The target was an HPr family phosphocarrier protein from Enterobacteriaceae.

Target sequence: MPTQISYTQDIILPNEHGLHARPATALVKLIKTFTSEIMISNLNGSGDNVNGRSMMKVVALGVKKGHCMRFTATGEDAQQAIETIAKEIENGLGE

Starting antibody Fv, with heavy (HC) and light (LC) chains each numbered sequentially: VH: EVQLQQSGAELVKPGASVKLSCTASGFDIDVHFMHWVKQRPEQGLEWIGRILLEGGDTKYDPKFQGKATITADTSSNSAYLQLSSLTSEDTAVYYCSRTGITLYLKYWGQGTLVTVSA VL: DIQMTQSPSSLSASLGGKVTITCKASQDVHYNLAWYQHKPGKGPRLLIHYASKLKPGIPSRFSGSGSGRDYSFSISNLEPEDIATYYCLQYYYLYTFGGGTKLEIK

Predicted complex (target, then binder):
């Protein structure tokens, strides 16, 4: 039976005003450059996983400064995706 | 360079409480977890808990619920570990540690020895 | 809670040799595993995070690998300063250290 291996990274959002439309757009655009399925949850919120390609659902996570996001990536480029996402969040997602 | 400076050694009696401190300096963001880790003599490392310095959110290992209380003071970039109802099992070196935005324990303090002696 | 089983508990090896330490988690930790070096009188030192990512400044003779529940850490070309106790740490759900491996060099 095939076994799906997923890469999971928990990342604290540093953005002063949270994951509002501008940084959320940057994140979603970055996610779209990868072929992997990337799911996001807000560990300080409901914990529900949302598709990282959906701008509406990503903003709806309500991620604020200091909230911990869980990224789960599955696919050929999943490890590279997780690493790149962590670096771009550390850099503030354009802010 | 991030540096964590811990308070000095403590000699305390059973039944008392003690409060240890850890002050962070040299970092470029203030969003991070401060952690506490216990090492009894000749034993391994045990995670106690952590606090998000911004906002004060805490989590503990269940073994330390009721024993340990972690607090923070963001204005001084400090976290504190209070240990209550001290027994000989609490004699240990206590380390503080700090994360970046990813959750592995990245920076460590020098340790604080607590000795509980009748 | 995630349990971590670290093997071996102690290890003796020759200068210039290679050693391997393993950690097994009670459930998948999705590469959220770090390795630390700990020497008496000092705070632990981060060597590797995310299973295989070497901290900048750490010599490349230290390495990590693994996936799922099974992770390995190796030191090649052993040097005297490598005498220490080594710990794995999972950080996927709360935090759990392995029991530690005391390394001696003959």
């Amino acid at each position: 039976m095939p076994t799906q291996i997923s890469y999971t990274q928990d990342i604290i959002l540093p953005n002063e005003h949270g994951l509002h439309a501008r940084p959320a757009t940057a994140l979603v655009k970055l996610i779209k450059t990868f072929t992997s399925e990337i799911m996001i949850s807000n560990l300080n919120g409901s914990g529900d996983n949302v598709n990282g390609r959906s701008m509406m659902k990503v903003v709806a996570l309500g991620v604020k400064k200091g909230h911990c996001m869980r990224f789960t990536a599955t696919g050929e480029d999943a490890q590279q995706a997780i690493e790149t996402i962590a670096k771009e969040i550390e850099n503030g997602l354009g802010e | 360079e991030v540096q964590l400076q811990q308070s000095g050694a403590e000699l305390v009696k059973p039944g008392a409480s003690v409060k240890l401190s850890c002050t962070a300096s040299g970092f470029d963001i203030d969003v991070h977890f401060m952690h506490w880790v216990k090492q009894r003599p000749e034993q391994g490392l045990e995670w106690i808990g952590r606090i998000l310095l911004e906002g004060g959110d805490t989590k503990y290992d269940p073994k330390f619920q009721g024993k340990a209380t972690i607090t923070a003071d963001t204005s001084s970039n400090s976290a504190y570990l209070q240990l209550s109802s001290l027994t000989s099992e609490d004699t240990a070196v206590y380390y503080c540690s700090r994360t970046g935005i990813t959750l592995y324990l990245k920076y460590w303090g020098q340790g604080t020895l607590v000795t509980v002696s009748a | 809670d995630i349990q971590m089983t670290q093997s071996p508990s102690s290890l003796s090896a020759s200068l210039g040799g290679k050693v391997t330490i393993t950690c097994k988690a009670s459930q998948d930790v999705h590469y959220n595993l770090a390795w630390y070096q700990h020497k008496p009188g000092k705070g632990p030192r981060l060597l590797i995070h995310y299973a295989s990512k070497l901290k900048p400044g750490i010599p490349s003779r230290f390495s990590g690998s693994g996936s799922g529940r099974d992770y390995s850490f190796s030191i090649s070309n052993l040097e005297p300063e490598d005498i220490a106790t080594y710990y794995c740490l999972q950080y996927y759900y709360l935090y759990t250290f392995g029991g530690g491996t005391k390394l001696e060099i003959k």

Every structure and binding effect here came from a model's predictions, and none should be taken as an experimental finding.

We began with LC asparagine 32 to aspartate and LC tyrosine 92 to aspartate, whose predicted effect on binding was strongly negative. In the baseline, our best design at any given point, LC Asn32 in CDR-L1 hydrogen-bonded to the backbone of target Thr8. LC Tyr92 in CDR-L3 rested against target Arg70 and bonded to it through its own backbone. The variant could not be placed reliably, so its new contacts were unknown.

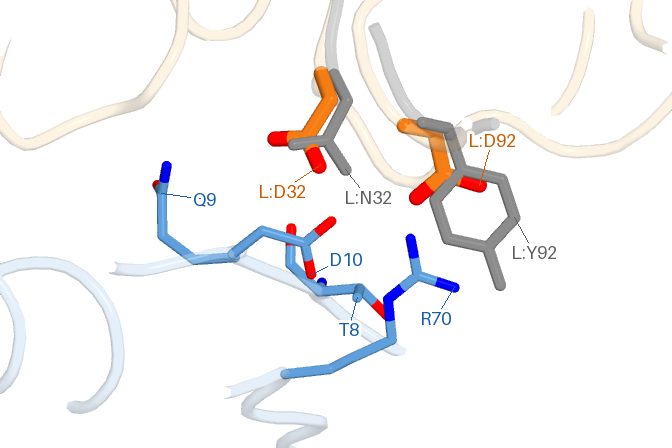
LC tyrosine 92 and asparagine 32 to aspartate, laid onto the earlier pose near target Thr8 and Arg70, with old side chains gray, new ones orange and target residues blue. The close-ups each come from a single predicted structure, whose polar contacts are dashed; the text counts only contacts that most of the models share.

With HC leucine 52 to methionine and LC tyrosine 92 to arginine installed, the design was predicted to be a far inferior binder. HC Leu52 in CDR-H2 had lain against target Gly66. An arginine facing target Arg70 might have been repelled, but no trustworthy pose emerged, and either mutation could have been responsible.

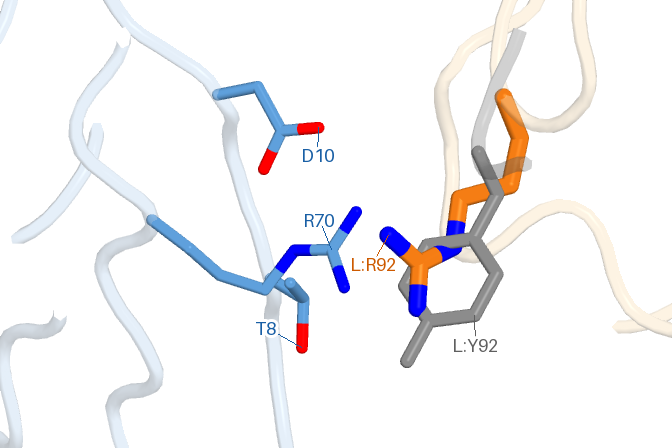
LC tyrosine 92 to arginine, with target Thr8, Asp10 and Arg70.

Relative to the baseline, HC glycine 100 to leucine with HC isoleucine 101 to valine greatly weakened the predicted association. Within CDR-H3, Gly100 had only grazed target Ile12, while Ile101 packed against target Ile11, Ile12, Ile89 and Glu90 and made a backbone-to-backbone hydrogen bond with Ile12. Replacing the flexible glycine may have distorted that loop, though the variant's pose was too uncertain to tell.

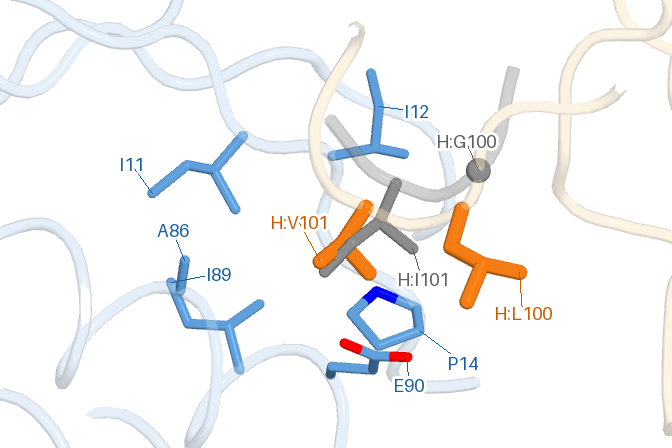
HC glycine 100 to leucine and isoleucine 101 to valine, with target Ile11, Ile12 and Glu90.

With LC tyrosine 92 to aspartate alone, the binder likely ranked far below the baseline, again without a dependable pose. This mutation was therefore damaging by itself. A possible charge pair with target Arg70 apparently could not replace a broad aromatic ring lying against it.

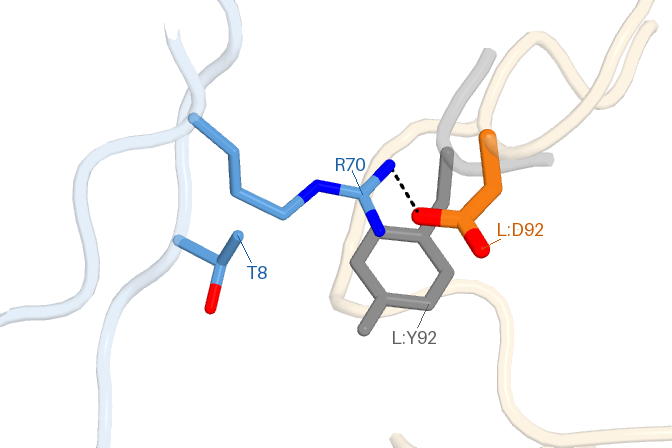
LC tyrosine 92 to aspartate, with target Thr8 and Arg70.

Next came HC aspartate 30 to threonine, LC tyrosine 50 to phenylalanine and LC tyrosine 92 to histidine, with a negative predicted effect on binding. HC Thr30 in CDR-H1 gave up a salt bridge to target Lys65 and only brushed target Pro14. LC Phe50 in CDR-L2, lacking the hydroxyl, lost a hydrogen bond to the target's Thr8 backbone and packed against its Tyr7, Gln79, Ile82 and Glu83. LC His92 scarcely reached target Asp10 and Arg70. Any of these losses could have contributed.

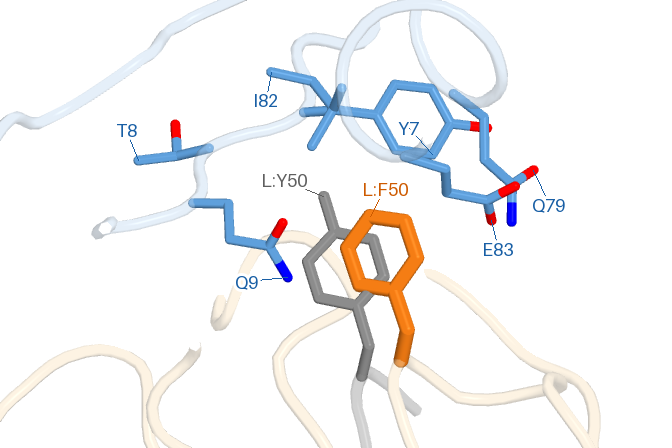
LC tyrosine 50 to phenylalanine, with target Tyr7, Thr8, Ile82 and Glu83.

Carrying LC tyrosine 31 to asparagine and LC lysine 55 to glutamine, the next variant was modelled as an inferior binder. The CDR-L1 tyrosine had covered target Ile5 and Tyr7, whereas the small, polar asparagine just skimmed Tyr7. LC position 55 had no lasting contact in either form, so lost hydrophobic packing was the likelier explanation, though it was not isolated.

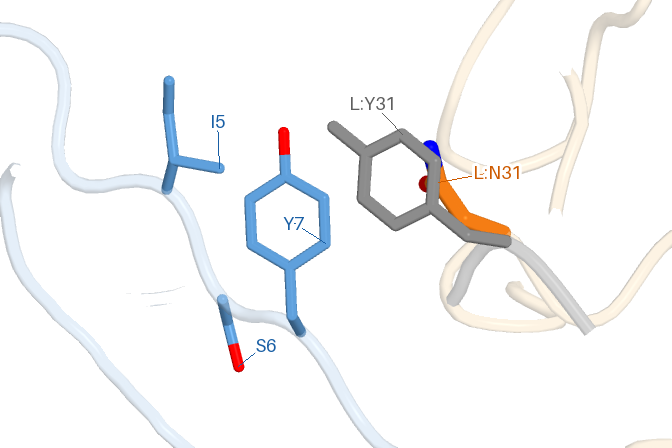
LC tyrosine 31 to asparagine, with target Ile5 and Tyr7.

HC aspartate 57 to tyrosine with HC isoleucine 101 to glycine sharply weakened the computed association. HC Asp57 had made no persistent contact, while glycine removed the side chain that had packed around target Ile11 and Ile12. That loss was the natural suspect, but the model found no convincing pose.

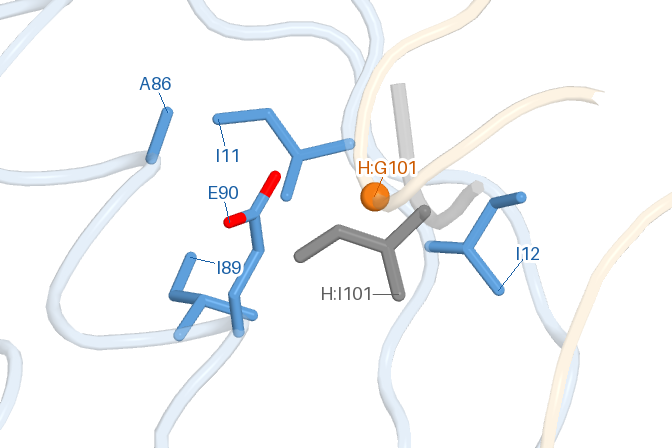
HC isoleucine 101 to glycine, with target Ile11, Ile12 and Glu90.

With HC isoleucine 101 to leucine and LC histidine 30 to tyrosine, the binder likely ranked above the baseline, and both mutations were carried forward. HC Leu101 kept the backbone bond and most of the packing, exchanging target Ile89 for Pro14. LC Tyr30 added target Ser6 to the histidine's contact with Thr8, and HC Thr102 now met target Ile11. A closer fit along this target strand was plausible, though the credit could not be divided.

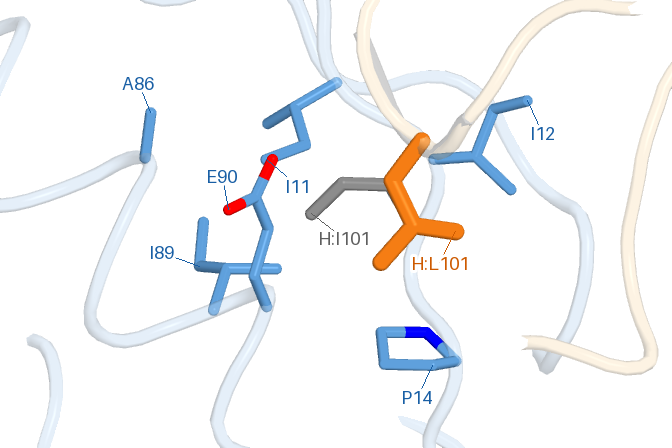
HC isoleucine 101 to leucine, with target Ile11, Ile12, Pro14 and Ile89.

The predicted effect of HC threonine 102 to arginine on binding was positive, and this variant became the baseline. The threonine had lain against target Ile11. The long, positively charged arginine reached a target helix, forming salt bridges with Glu83 and Glu90 and packing along the latter. This charge pairing apparently outweighed the packing lost between HC Leu101 and target Ile11, and between LC Tyr50 and target Tyr7.

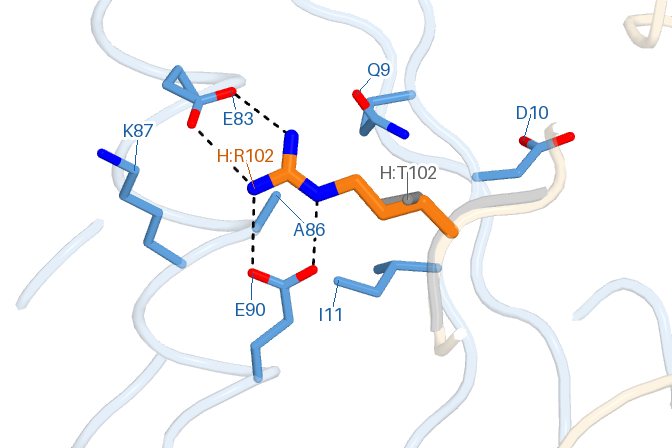
HC threonine 102 to arginine, with target Ile11, Glu83 and Glu90.

With LC asparagine 32 to leucine and LC tyrosine 92 to alanine in place, we had a far inferior binder by prediction. LC Leu32 touched target Thr8 but could not hydrogen-bond to its backbone. LC Ala92 retained the backbone bond to target Arg70 while losing the tyrosine's side-chain bond there and its packing on Thr8 and Arg70. LC Tyr31 also slipped off target Ile5.

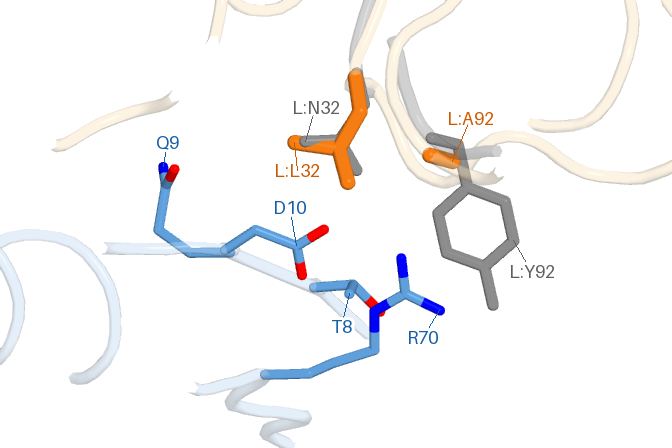
LC asparagine 32 to leucine and tyrosine 92 to alanine, with target Thr8 and Arg70.

Together, HC glutamate 54 to proline, HC leucine 101 to phenylalanine and LC tyrosine 92 to alanine greatly weakened the modelled association. HC Pro54 lost a faint contact with target Lys65. HC Phe101 kept the backbone bond but shifted its packing from target Ile12 to Ile11, and HC Arg102 stopped packing against target Glu90. LC Ala92 again held only its backbone bond, a shared loss that pointed to the missing ring without proving it responsible.

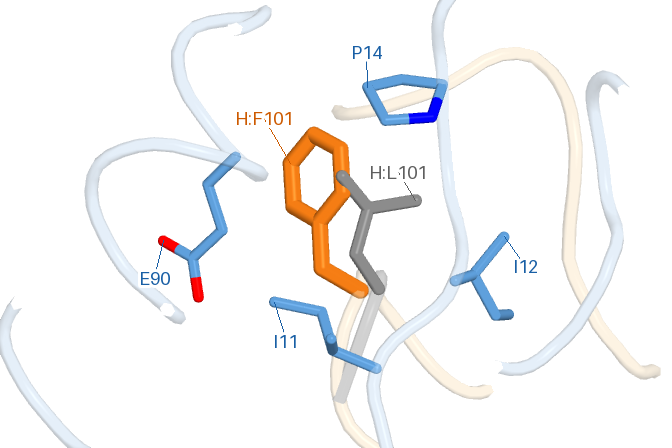
HC leucine 101 to phenylalanine, with target Ile11, Ile12, Pro14 and Glu90.

With HC histidine 32 to alanine, HC phenylalanine 33 to leucine and LC tyrosine 31 to phenylalanine, the binder likely ranked above the baseline, which it replaced. HC position 32 stayed clear of the target, HC Leu33 still lay against target Ile12, and LC Phe31 still covered target Ile5 and Tyr7, suggesting that the hydroxyl was dispensable. HC Leu101 regained target Ile11, but otherwise the contacts did little to explain the gain.

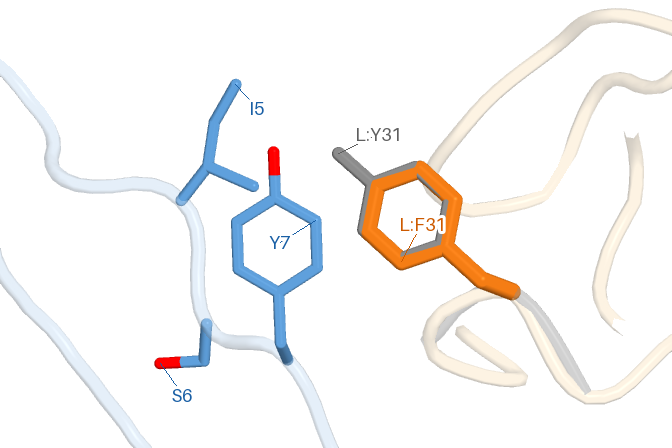
LC tyrosine 31 to phenylalanine, with target Ile5 and Tyr7.

LC asparagine 32 to isoleucine had a negative computed effect on binding. Packing against target Thr8 replaced the hydrogen bond to its backbone. HC Arg102 picked up target Ile11 and LC Tyr50 picked up Gln9, but HC Leu101, LC Tyr30 and LC Tyr92 lost target Ile11, Ser6 and Thr8, respectively. The neutral amide seemed to suit this strand backbone, consistent with the earlier aspartate and leucine variants.

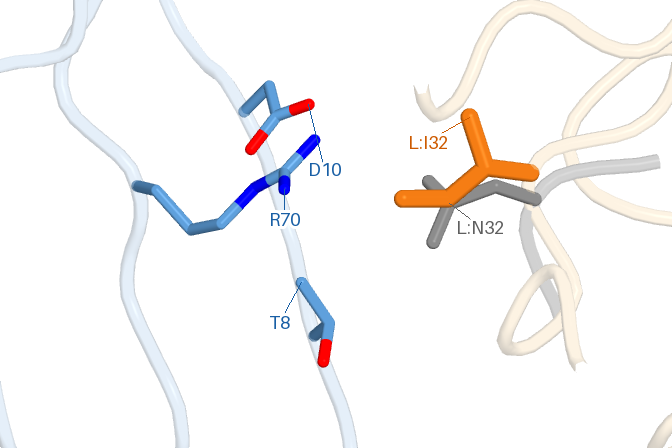
LC asparagine 32 to isoleucine, with target Thr8, Asp10 and Arg70.

With LC lysine 53 to tyrosine installed, the design was predicted to be a roughly equivalent binder, and the lysine stayed. This CDR-L2 position traded a salt bridge with target Glu83 for a hydrogen bond to target Gln79. Either the exchange was even or neither contact mattered much.

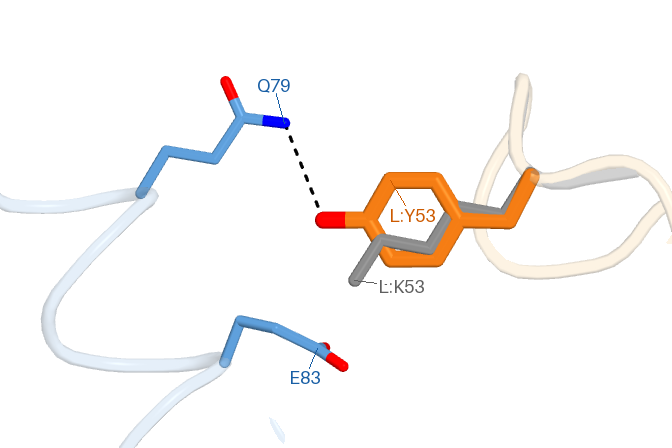
LC lysine 53 to tyrosine, with target Gln79 and Glu83.

LC lysine 53 to isoleucine left the predicted association essentially unaltered, and was not kept. The isoleucine merely grazed target Glu83 and offered no polar replacement. The salt bridge therefore seemed to add little, perhaps because HC Arg102 already paired with that glutamate.

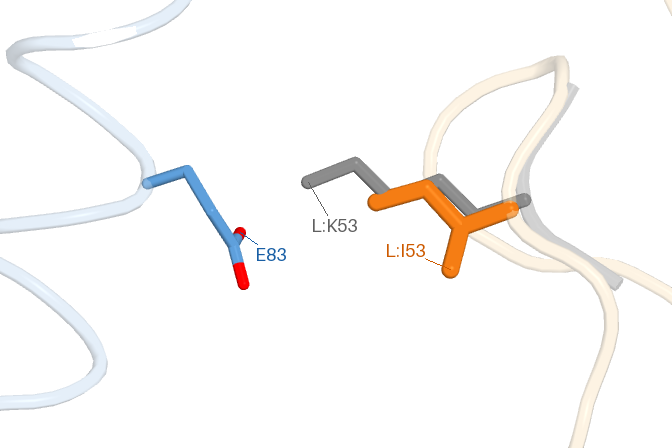
LC lysine 53 to isoleucine, with target Glu83.

With HC glutamate 54 to aspartate and HC leucine 101 to tryptophan, the binder likely ranked below the baseline. The shorter HC Asp54 no longer rested against target Lys65. HC Trp101 kept the backbone bond but lost target Ile11, which HC Arg102 picked up, and HC Leu52 left target Gly66. The bulky ring may have displaced its neighbors, although the two mutations were not separated.

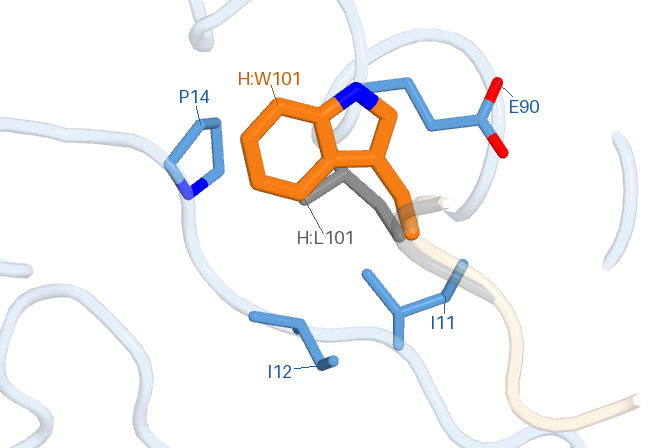
HC leucine 101 to tryptophan, with target Ile11, Ile12, Pro14 and Glu90.

The best design overall thus carried HC Ala32, Leu33, Leu101 and Arg102 with LC Tyr30 and Phe31. It was predicted to bind far better than the starting design, through a confidently modelled interface.

Final sequences: VH: EVQLQQSGAELVKPGASVKLSCTASGFDIDVALMHWVKQRPEQGLEWIGRILLEGGDTKYDPKFQGKATITADTSSNSAYLQLSSLTSEDTAVYYCSRTGLRLYLKYWGQGTLVTVSA VL: DIQMTQSPSSLSASLGGKVTITCKASQDVYFNLAWYQHKPGKGPRLLIHYASKLKPGIPSRFSGSGSGRDYSFSISNLEPEDIATYYCLQYYYLYTFGGGTKLEIK

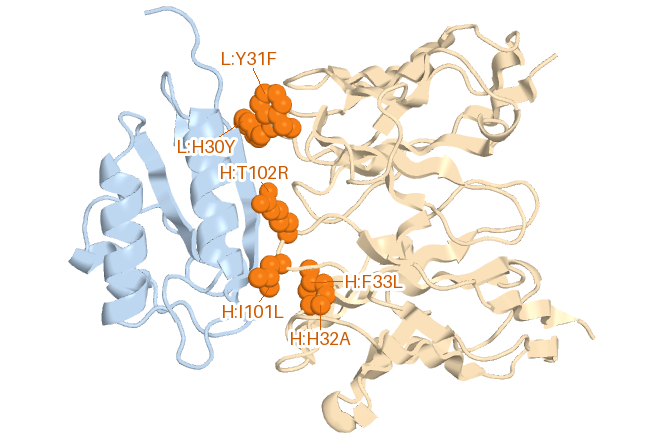
The final complex, with the target pale blue, the binder pale orange and side chains that differ from the start as orange spheres.

So what did this target want? The predictions favored a binder that followed its strand from Tyr7 to Ile12, with backbone hydrogen bonds at Thr8 from LC Asn32 and Tyr50, and at Ile12 from HC position 101. Around target Ile12 they favored aliphatic side chains, with leucines at HC 33, 101 and 103. Arginine at HC 102 suited the acidic helix bearing target Glu83 and Glu90. Aromatic rings at LC 30 and 31 covered the target from Ile5 to Thr8, and tyrosine at LC 92 lay against target Arg70. HC Asp30 paired with target Lys65, though it also sat near the like-charged Glu16, and LC 53 tolerated quite different side chains.

The predictions argued against replacing LC Tyr92 or Asn32. Less certainly, because these mutations always had companions, they also disfavored a small polar residue at LC 31 and anything smaller or much bulkier than leucine at HC 101.